The starting design was an antibody Fv directed against a VOC domain-containing protein from the PVC group.

Target sequence: MNVERVKYVIWANDMDRALNFYETVFDGEIAKRSEVISEVVVAGATIGIHGGGEGSVTWTGMTFQVADVVQGASEVKAAGGTLTREPQEEDGEPPHLAMCRDPEGNEFMLTRKRS

Starting design: VH: QVQLQQPGAELVMPGASVKLSCKASGYTSTKFYMHWVKQRPGEGLEWIGEISPSSGNTNDNQKFKGKATLTVDKSSSTAYMQLSSLTSEDSAVYYCARGALIGGIMVSAAYWGQGTSVTVSS VL: DIQMTQSPSSLSASLGGKVTITCKASQDIEGYLAWYQHKPGKGPRLLIHYAGILAPGIPSRFSGSGSGRDYSFSISNLEPVDIATYYCLQEYYGRTFGAGTKLELK

This is the structural model for those sequences.
């Protein structure tokens, strides 16, 4: 099998809200905007967003590695997302994980590089 | 049933502007965009652009930049398209259309108005 | 911009027969293609979307198929009410109609 492209696919109930979230929180570049299927590029990866989502909670498996998980979690909330697991310190180290949900019901992780 | 109501005809002078309306009724969701389509006499269908009734954001065919301006009035469930600086090339039937989910997959133009015939006359 | 090449531009066929219309996209459109029937004085009518899903109320004598860049649409058991112009529409990137196919009966 010769793979020509890989992209992640999530669903949006409100396409404008979804695009705004990934653009605002992750500085995503909207490569294609459409009511039916949009594409956002984040750190070289393509996230496909299908219209017609019904807001079902869905674990996507997406992981966004960021420098500061606490700051990232705050930005997720400010943009209309929610946290399903708050960032917590472990053994005197800064938090390395937050579990988040976008406004459309798609769940993902924020992580940080461990030093 | 979703129904899209458009005026039947508009007669306008060259150089003027006209504002075409498309009123939605029935079970109408604000998450579906309104689309506008042009058809000149004897020609095919041409997509003009789309507008979100919830946000007012638009996606326009570049060909119609500066010619067509799309807006919405949420309180009346009415979408508008203003055509500016009218010429004979703008004489056409203009349709509005709205999407639906069919088989779990979105389609952008499932419901259509009957069209407004715009005639630009001297 | 995605170009759509629809063939043929016109067809003449007999009652009870079958016709096939094709649309070719200038790039892969991943099945985001719909087919419409348009009669004078009326708004277009959705027949098929996502290459092959029939719209509600459309008879099974209408069918569509295709993938990638190449799509086809067929009407079997042609009836007088099928006299119309038919258009494909791609929805993958922007919106582009094919040029249309005018169907006439012999």
């Amino acid at each position: 099998m010769n793979v020509e492209r890989v992209k992640y696919v999530i669903w949006a109930n409100d396409m404008d809200r979804a695009l705004n979230f990934y653009e605002t929180v992750f500085d995503g570049e909207i490569a294609k905007r459409s009511e039916v299927i949009s594409e956002v590029v984040v750190a070289g990866a393509t996230i496909g967003i299908h219209g017609g989502g019904e807001g079902s909670v869905t674990w996507t498996g997406m992981t966004f590695q960021v420098a500061d998980v606490v700051q990232g979690a705050s930005e997720v909330k400010a943009a209309g997302g929610t946290l399903t697991r708050e960032p917590q310190e472990e053994d005197g180290e800064p938090p390395h994980l937050a579990m988040c949900r976008d406004p459309e019901g798609n769940e993902f992780m924020l992580t940080r590089k461990r030093s | 049933q979703v129904q899209l109501q458009q005026p039947g005809a508009e007669l306008v002078m060259p150089g003027a502007s006209v504002k075409l309306s498309c009123k939605a009724s029935g079970y109408t969701s604000t998450k579906f965009y309104m689309h506008w389509v042009k058809q000149r006499p004897g020609e095919g269908l041409e997509w003009i652009g789309e507008i979100s009734p919830s946000s007012g954001n638009t996606n326009d065919n570049q060909k119609f930049k500066g010619k067509a301006t799309l807006t919405v009035d949420k309180s009346s469930s009415t979408a508008y398209m203003q055509l500016s600086s009218l010429t004979s090339e703008d004489s056409a039937v203009y349709y509005c259309a709205r999407g639906a989910l069919i088989g779990g997959i979105m389609v952008s133009a499932a419901y259509w108005g009957q069209g407004t015939s715009v005639t630009v006359s001297s | 911009d995605i170009q759509m090449t629809q063939s043929p531009s016109s067809l003449s066929a007999s009652l009870g027969g079958k016709v096939t219309i094709t649309c070719k996209a200038s790039q892969d459109i991943e099945g985001y293609l719909a087919w419409y029937q348009h009669k004078p004085g009326k708004g277009p009518r959705l027949l098929i979307h996502y290459a092959g899903i029939l719209a509600p109320g459309i008879p099974s004598r209408f069918s569509g198929s295709g993938s990638g860049r190449d799509y086809s649409f067929s009407i079997s058991n042609l009836e007088p009410v099928d006299i119309a112009t038919y258009y494909c529409l791609q929805e993958y990137y922007g919106r582009t109609f094919g040029a249309g196919t005018k169907l006439e009966l012999k």

All structures and binding outcomes here were computed, not measured. Binder residues are labelled VH or VL, all others belong to the target, and numbering runs sequentially along each chain.

In the starting model, VH gathered around two acidic target residues. VH Y33, S52 and S55 hydrogen-bonded to D16, while VH H35 and the backbone of VH Y33 bonded to E35, which also lay near the like-charged VH E50. VH M106 rested against E35, V36 and G51, and VH L101 against G52. On the other chain, VL Y32 covered V36, I37 and H50, VL Y92 and Y93 met K32, VL R95 hydrogen-bonded to S34, and VL E30 formed a salt bridge with K7. Each trial was made from, and compared with, the best design so far, called the baseline.

## Trial 1

VH F32Y/G104S with VL Y93F seemed to hurt predicted binding. VH F32 had only grazed E35, and VH G104 had grazed W11, while VL Y93 leaned on K32. The variant could not be placed reliably, so its contacts offered no explanation, and the starting design remained the baseline.

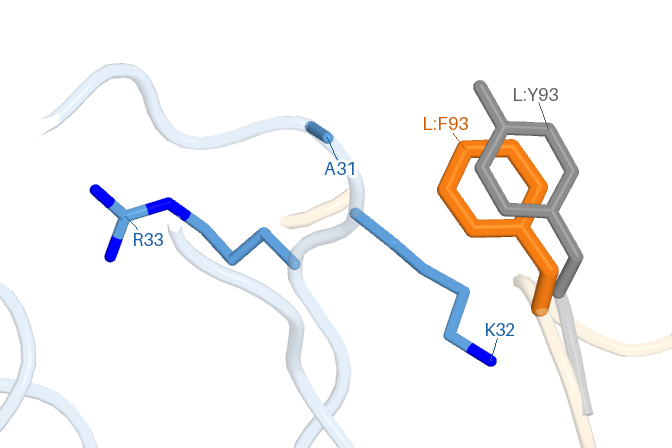
VL Y93F laid onto the earlier pose near target A31, K32 and R33, with the old side chain gray, the new one orange and target residues blue. Throughout, dashed lines are the polar contacts of just the one model drawn; a bond that most other predictions lack is treated as absent in the text.

## Trial 2

Put simply, VH M106R/S108A with VL Y93D was predicted to make the binder stick less tightly. The mutations replaced the methionine lying on E35, V36 and G51, a serine at the edge of that patch, and the tyrosine against K32. No dependable pose emerged, and no single mutation could be blamed.

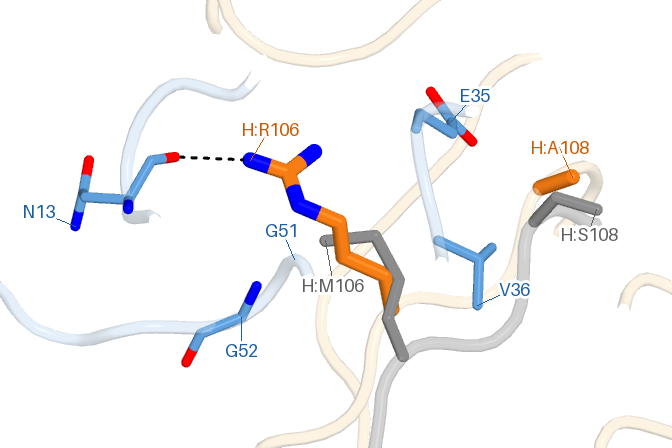
VH M106R/S108A with target N13, E35, V36, G51 and G52.

## Trial 3

VH Y33K/N57P weakened modelled binding. VH Y33 had engaged both D16 and E35, whereas VH N57 only brushed D16. The new arrangement was uncertain. Losing the aromatic ring may have mattered, but proline, which restricts the backbone, could also have distorted CDR-H2.

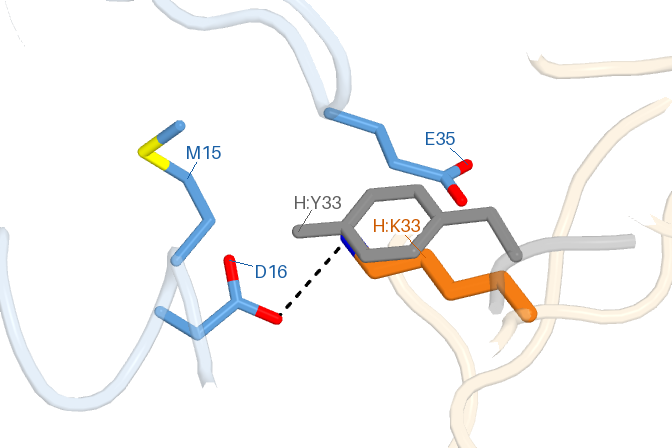
VH Y33K with target M15, D16 and E35.

## Trial 4

Per the model, binding after VH L101N with VL Y32I/Y93D moved upward from the baseline. VH N101 stayed against G52 and added a hydrogen bond to its backbone, which a leucine side chain cannot make. VL I32 kept the nonpolar contact with I37 but gave up V36 and H50. VL D93 still lay against K32, now with a complementary charge, though no salt bridge appeared. Elsewhere, VH Y33 settled against D16 and VL E91 against V36. The credit could not be divided, and all three mutations entered the baseline.

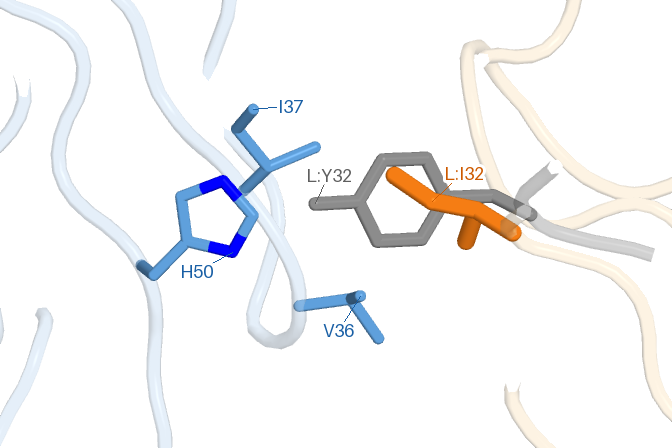
VL Y32I with target V36, I37 and H50.

## Trial 5

The complex bearing VH M106R was predicted to be about as tight as the baseline. Methionine had lain across E35, V36, G51 and G52. Arginine formed a salt bridge with E35, a hydrogen bond to the backbone of N13 and a main-chain bond with G51. However, it covered less of the patch, and VH N101 lost its bond to G52, so gains and losses may have cancelled. The mutation was not kept.

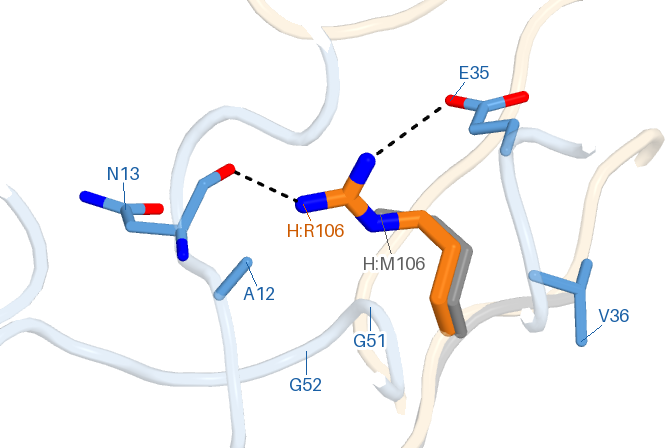
VH M106R with target A12, N13, E35, V36, G51 and G52.

## Trial 6

The VH F32Q/Y33R variant's predicted grip was far looser than before. VH F32 had hardly reached E35, but VH Y33 had nestled against both D16 and E35 and hydrogen-bonded to each. The model found no convincing placement for the variant. As in trial 3, a positive charge seemed a poor substitute for this tyrosine despite the acidic neighbours, although a second mutation again clouded the inference.

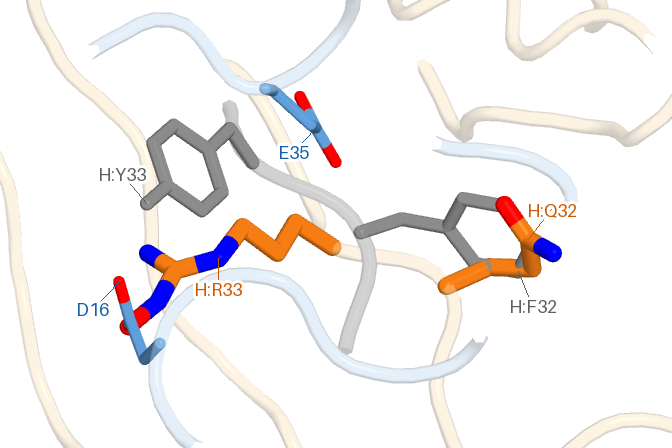
VH F32Q/Y33R with target D16 and E35.

## Trial 7

VH N59D appeared neutral for predicted binding. In this baseline the asparagine only skimmed R33, and aspartate did the same. Opposite charges were close but formed no salt bridge, and the baseline stood.

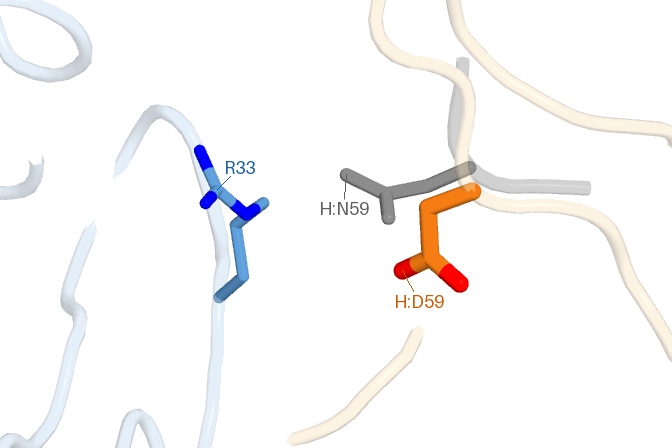
VH N59D with target R33.

## Trial 8

VL Y92R/D93I made the binder stick less tightly in the prediction. Both original residues had met K32, VL Y92 through a backbone hydrogen bond and VL D93 by resting against it. The variant's pose was unresolved, but adding a positive charge and removing a negative one beside a lysine was plausibly unfavorable.

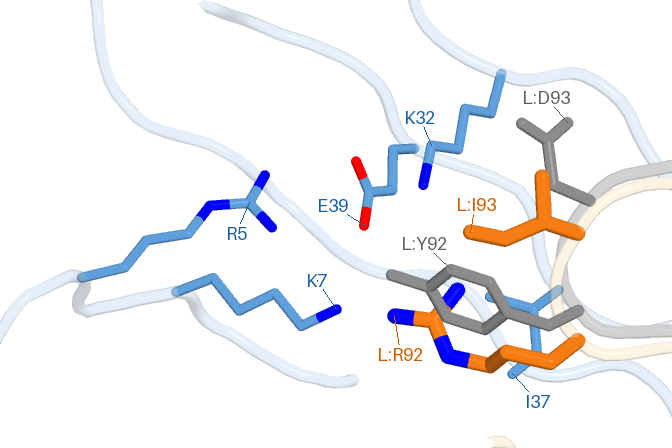
VL Y92R/D93I with target R5, K7, K32, I37 and E39.

## Trial 9

VH Y33L with VL Y92S left computed binding about as it was. Leucine preserved the packing and backbone bond with E35 but let go of D16, and serine lost the backbone bond to K32. The pose shifted: VH N57 now hydrogen-bonded to D16, VH S52 touched D16 without bonding, and VH N59 met R33. Bonds from VH K31 to N13 and VH N101 to G52 disappeared. The new contacts may have offset the losses, and neither mutation was carried forward.

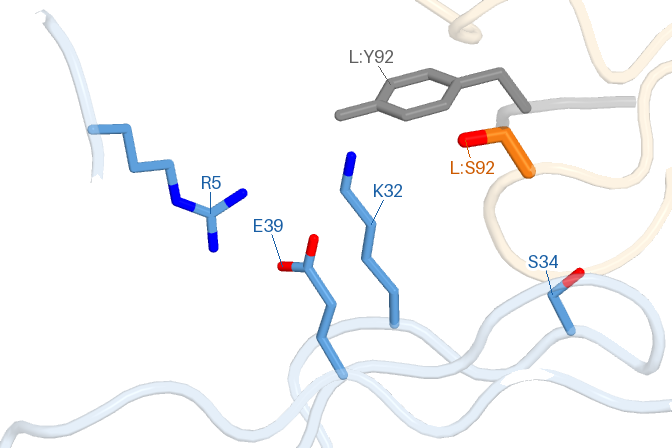
VL Y92S with target R5, K32, S34 and E39.

## Trial 10

Per the model, binding after VL Y92E moved neither up nor down. Glutamate retained the backbone bond to K32 and added a salt bridge with it. Such pairs often gain little at a surface, because both charges must shed water to meet, which may have applied here. The baseline kept its tyrosine.

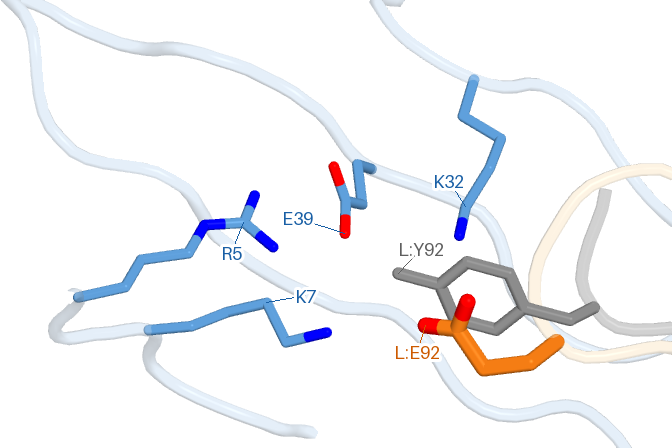
VL Y92E with target R5, K7, K32 and E39.

## Trial 11

The modelled complex bearing VL I32M was likely looser than the baseline. Both side chains lay against I37, so the contacts did not explain the drop. One possibility was that flexible methionine cost more to hold in place than branched isoleucine.

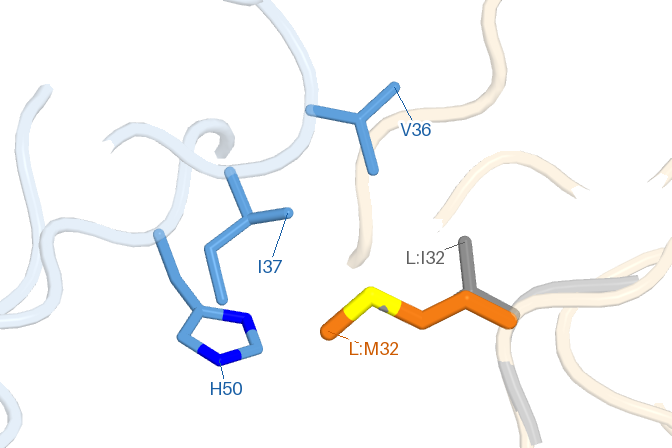
VL I32M with target V36, I37 and H50.

## Trial 12

The VH Y33G variant's computed grip was looser than before. Glycine kept the backbone bond to E35 but lost the hydrogen bond to D16 and the packing against both acids. VL R95 also lost its bond to S34. This lone mutation suggested that the backbone bond was not enough, and that side-chain bulk mattered, consistent with leucine being tolerated in trial 9.

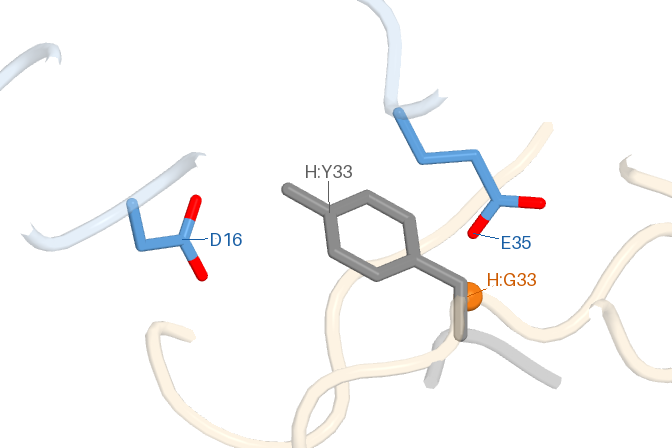
VH Y33G with target D16 and E35.

## Trial 13

VH N57Y seemed to help predicted binding. Asparagine had made only glancing contact with D16 and R33, whereas tyrosine lay against R33. An aromatic ring offers a broad face to an arginine side chain, which probably explained the gain. VL E30 also came near the like-charged E39, but the variant still became the baseline.

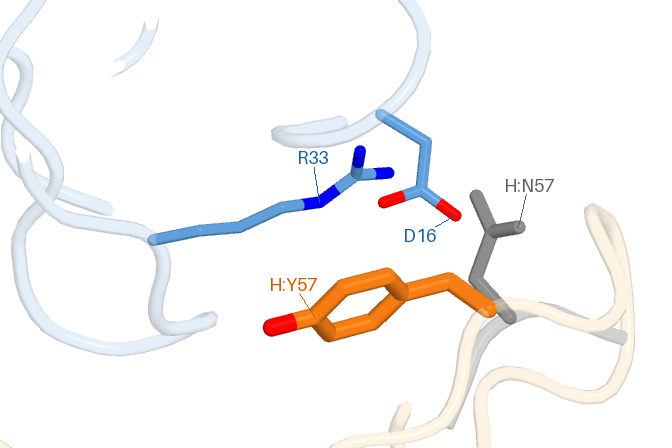
VH N57Y with target D16 and R33.

## Trial 14

With VH I105R, the binder was expected to stick much as before. Isoleucine had brushed W11 and G51, and arginine extended that light contact to H50 and G52 without forming anything firm. VH S55 lost its packing against D16 and VL R95 its bond to S34, while VL E30 was no longer close to E39. The baseline was unchanged.

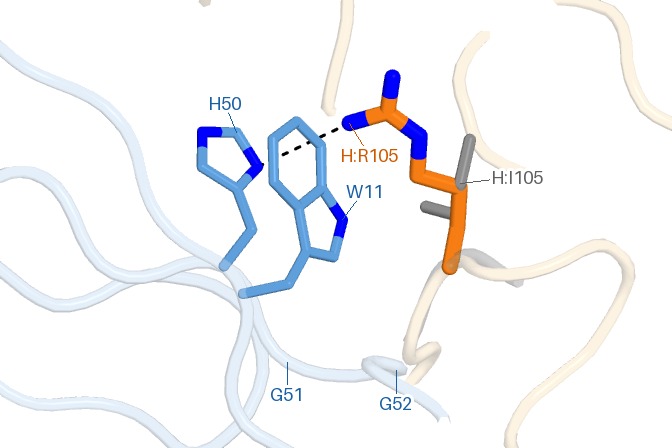
VH I105R with target W11, H50, G51 and G52.

## Trial 15

VH S52D with VL E91K greatly weakened predicted binding. VH S52 had hydrogen-bonded to D16, and VL E91 had rested on V36. No trustworthy pose was obtained. Replacing a hydroxyl with a carboxylate beside D16 would be expected to cause repulsion, though the charge reversal in VL may also have contributed.

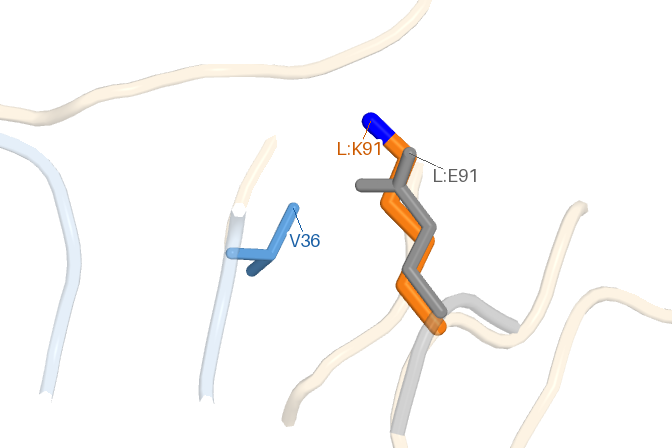
VL E91K laid onto the earlier pose near target V36.

## Trial 16

Per the model, binding after VH M106R with VL R95D rose above the baseline, and both mutations were kept. Arginine retained methionine's contacts with E35, V36 and G51, adding a salt bridge to E35 and bonds to the backbones of N13 and G51. VL D95 gave up the bond to S34 and had no lasting target contact. VH K31 settled against N13 and D14, and VL Y92 against I37, while VH N101 lost its bond to G52.

VH M106R had been neutral alone and part of a losing set in trial 2, so any benefit seemed to depend on context. Removing a positive charge in VL may have accommodated the new one in VH, but VL R95D was never tried alone, and the baseline had also changed.

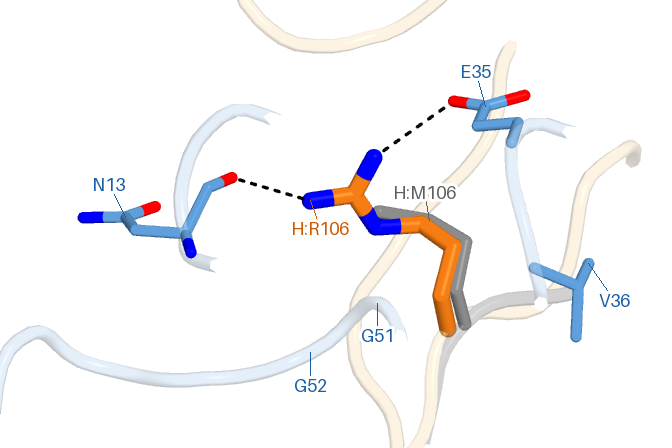
VH M106R with target N13, E35, V36, G51 and G52.

## The resulting design

The best design came from trial 16 and carried VH N57Y/L101N/M106R with VL Y32I/Y93D/R95D. Its predicted binding was far better than that of the start, and its interface was modelled with moderate confidence.

Final design: VH: QVQLQQPGAELVMPGASVKLSCKASGYTSTKFYMHWVKQRPGEGLEWIGEISPSSGYTNDNQKFKGKATLTVDKSSSTAYMQLSSLTSEDSAVYYCARGANIGGIRVSAAYWGQGTSVTVSS VL: DIQMTQSPSSLSASLGGKVTITCKASQDIEGILAWYQHKPGKGPRLLIHYAGILAPGIPSRFSGSGSGRDYSFSISNLEPVDIATYYCLQEYDGDTFGAGTKLELK

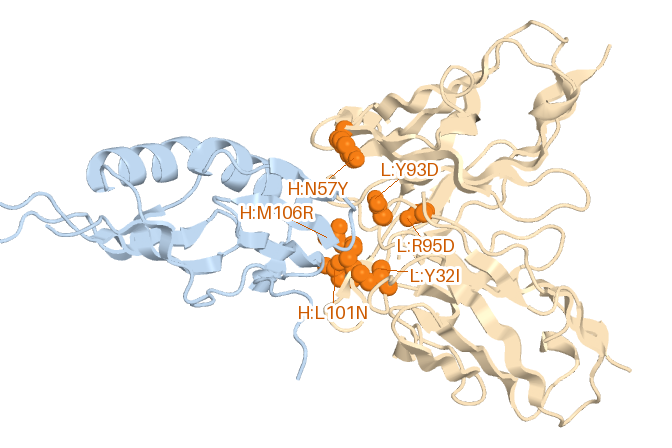
The whole final complex, with the target pale blue, the binder pale orange and side chains that differ from the start as orange spheres.

## What the target wanted

The predictions favored a binder built around D16 and E35. D16 was served by the small hydroxyl side chains of VH S52, S54 and S55, and E35 by VH H35, with a bulky, uncharged residue at VH 33, where tyrosine reached both acids. An aromatic ring at VH 57, against R33, was the only gain traced to a single mutation.

In combination, the predictions also favored arginine at VH 106 with aspartate at VL 95, and a polar amide at VH 101 with a branched nonpolar residue at VL 32, against I37, and aspartate at VL 93, beside K32.

They disfavored glycine at VH 33 and methionine at VL 32. Less certainly, since these came in pairs of mutations, they argued against a basic residue at VH 33, an acid at VH 52, and more positive charge across VL 91 to 93. Adding a charge alone at VH 59, VH 105 or VL 92 brought no predicted benefit, even where a salt bridge formed.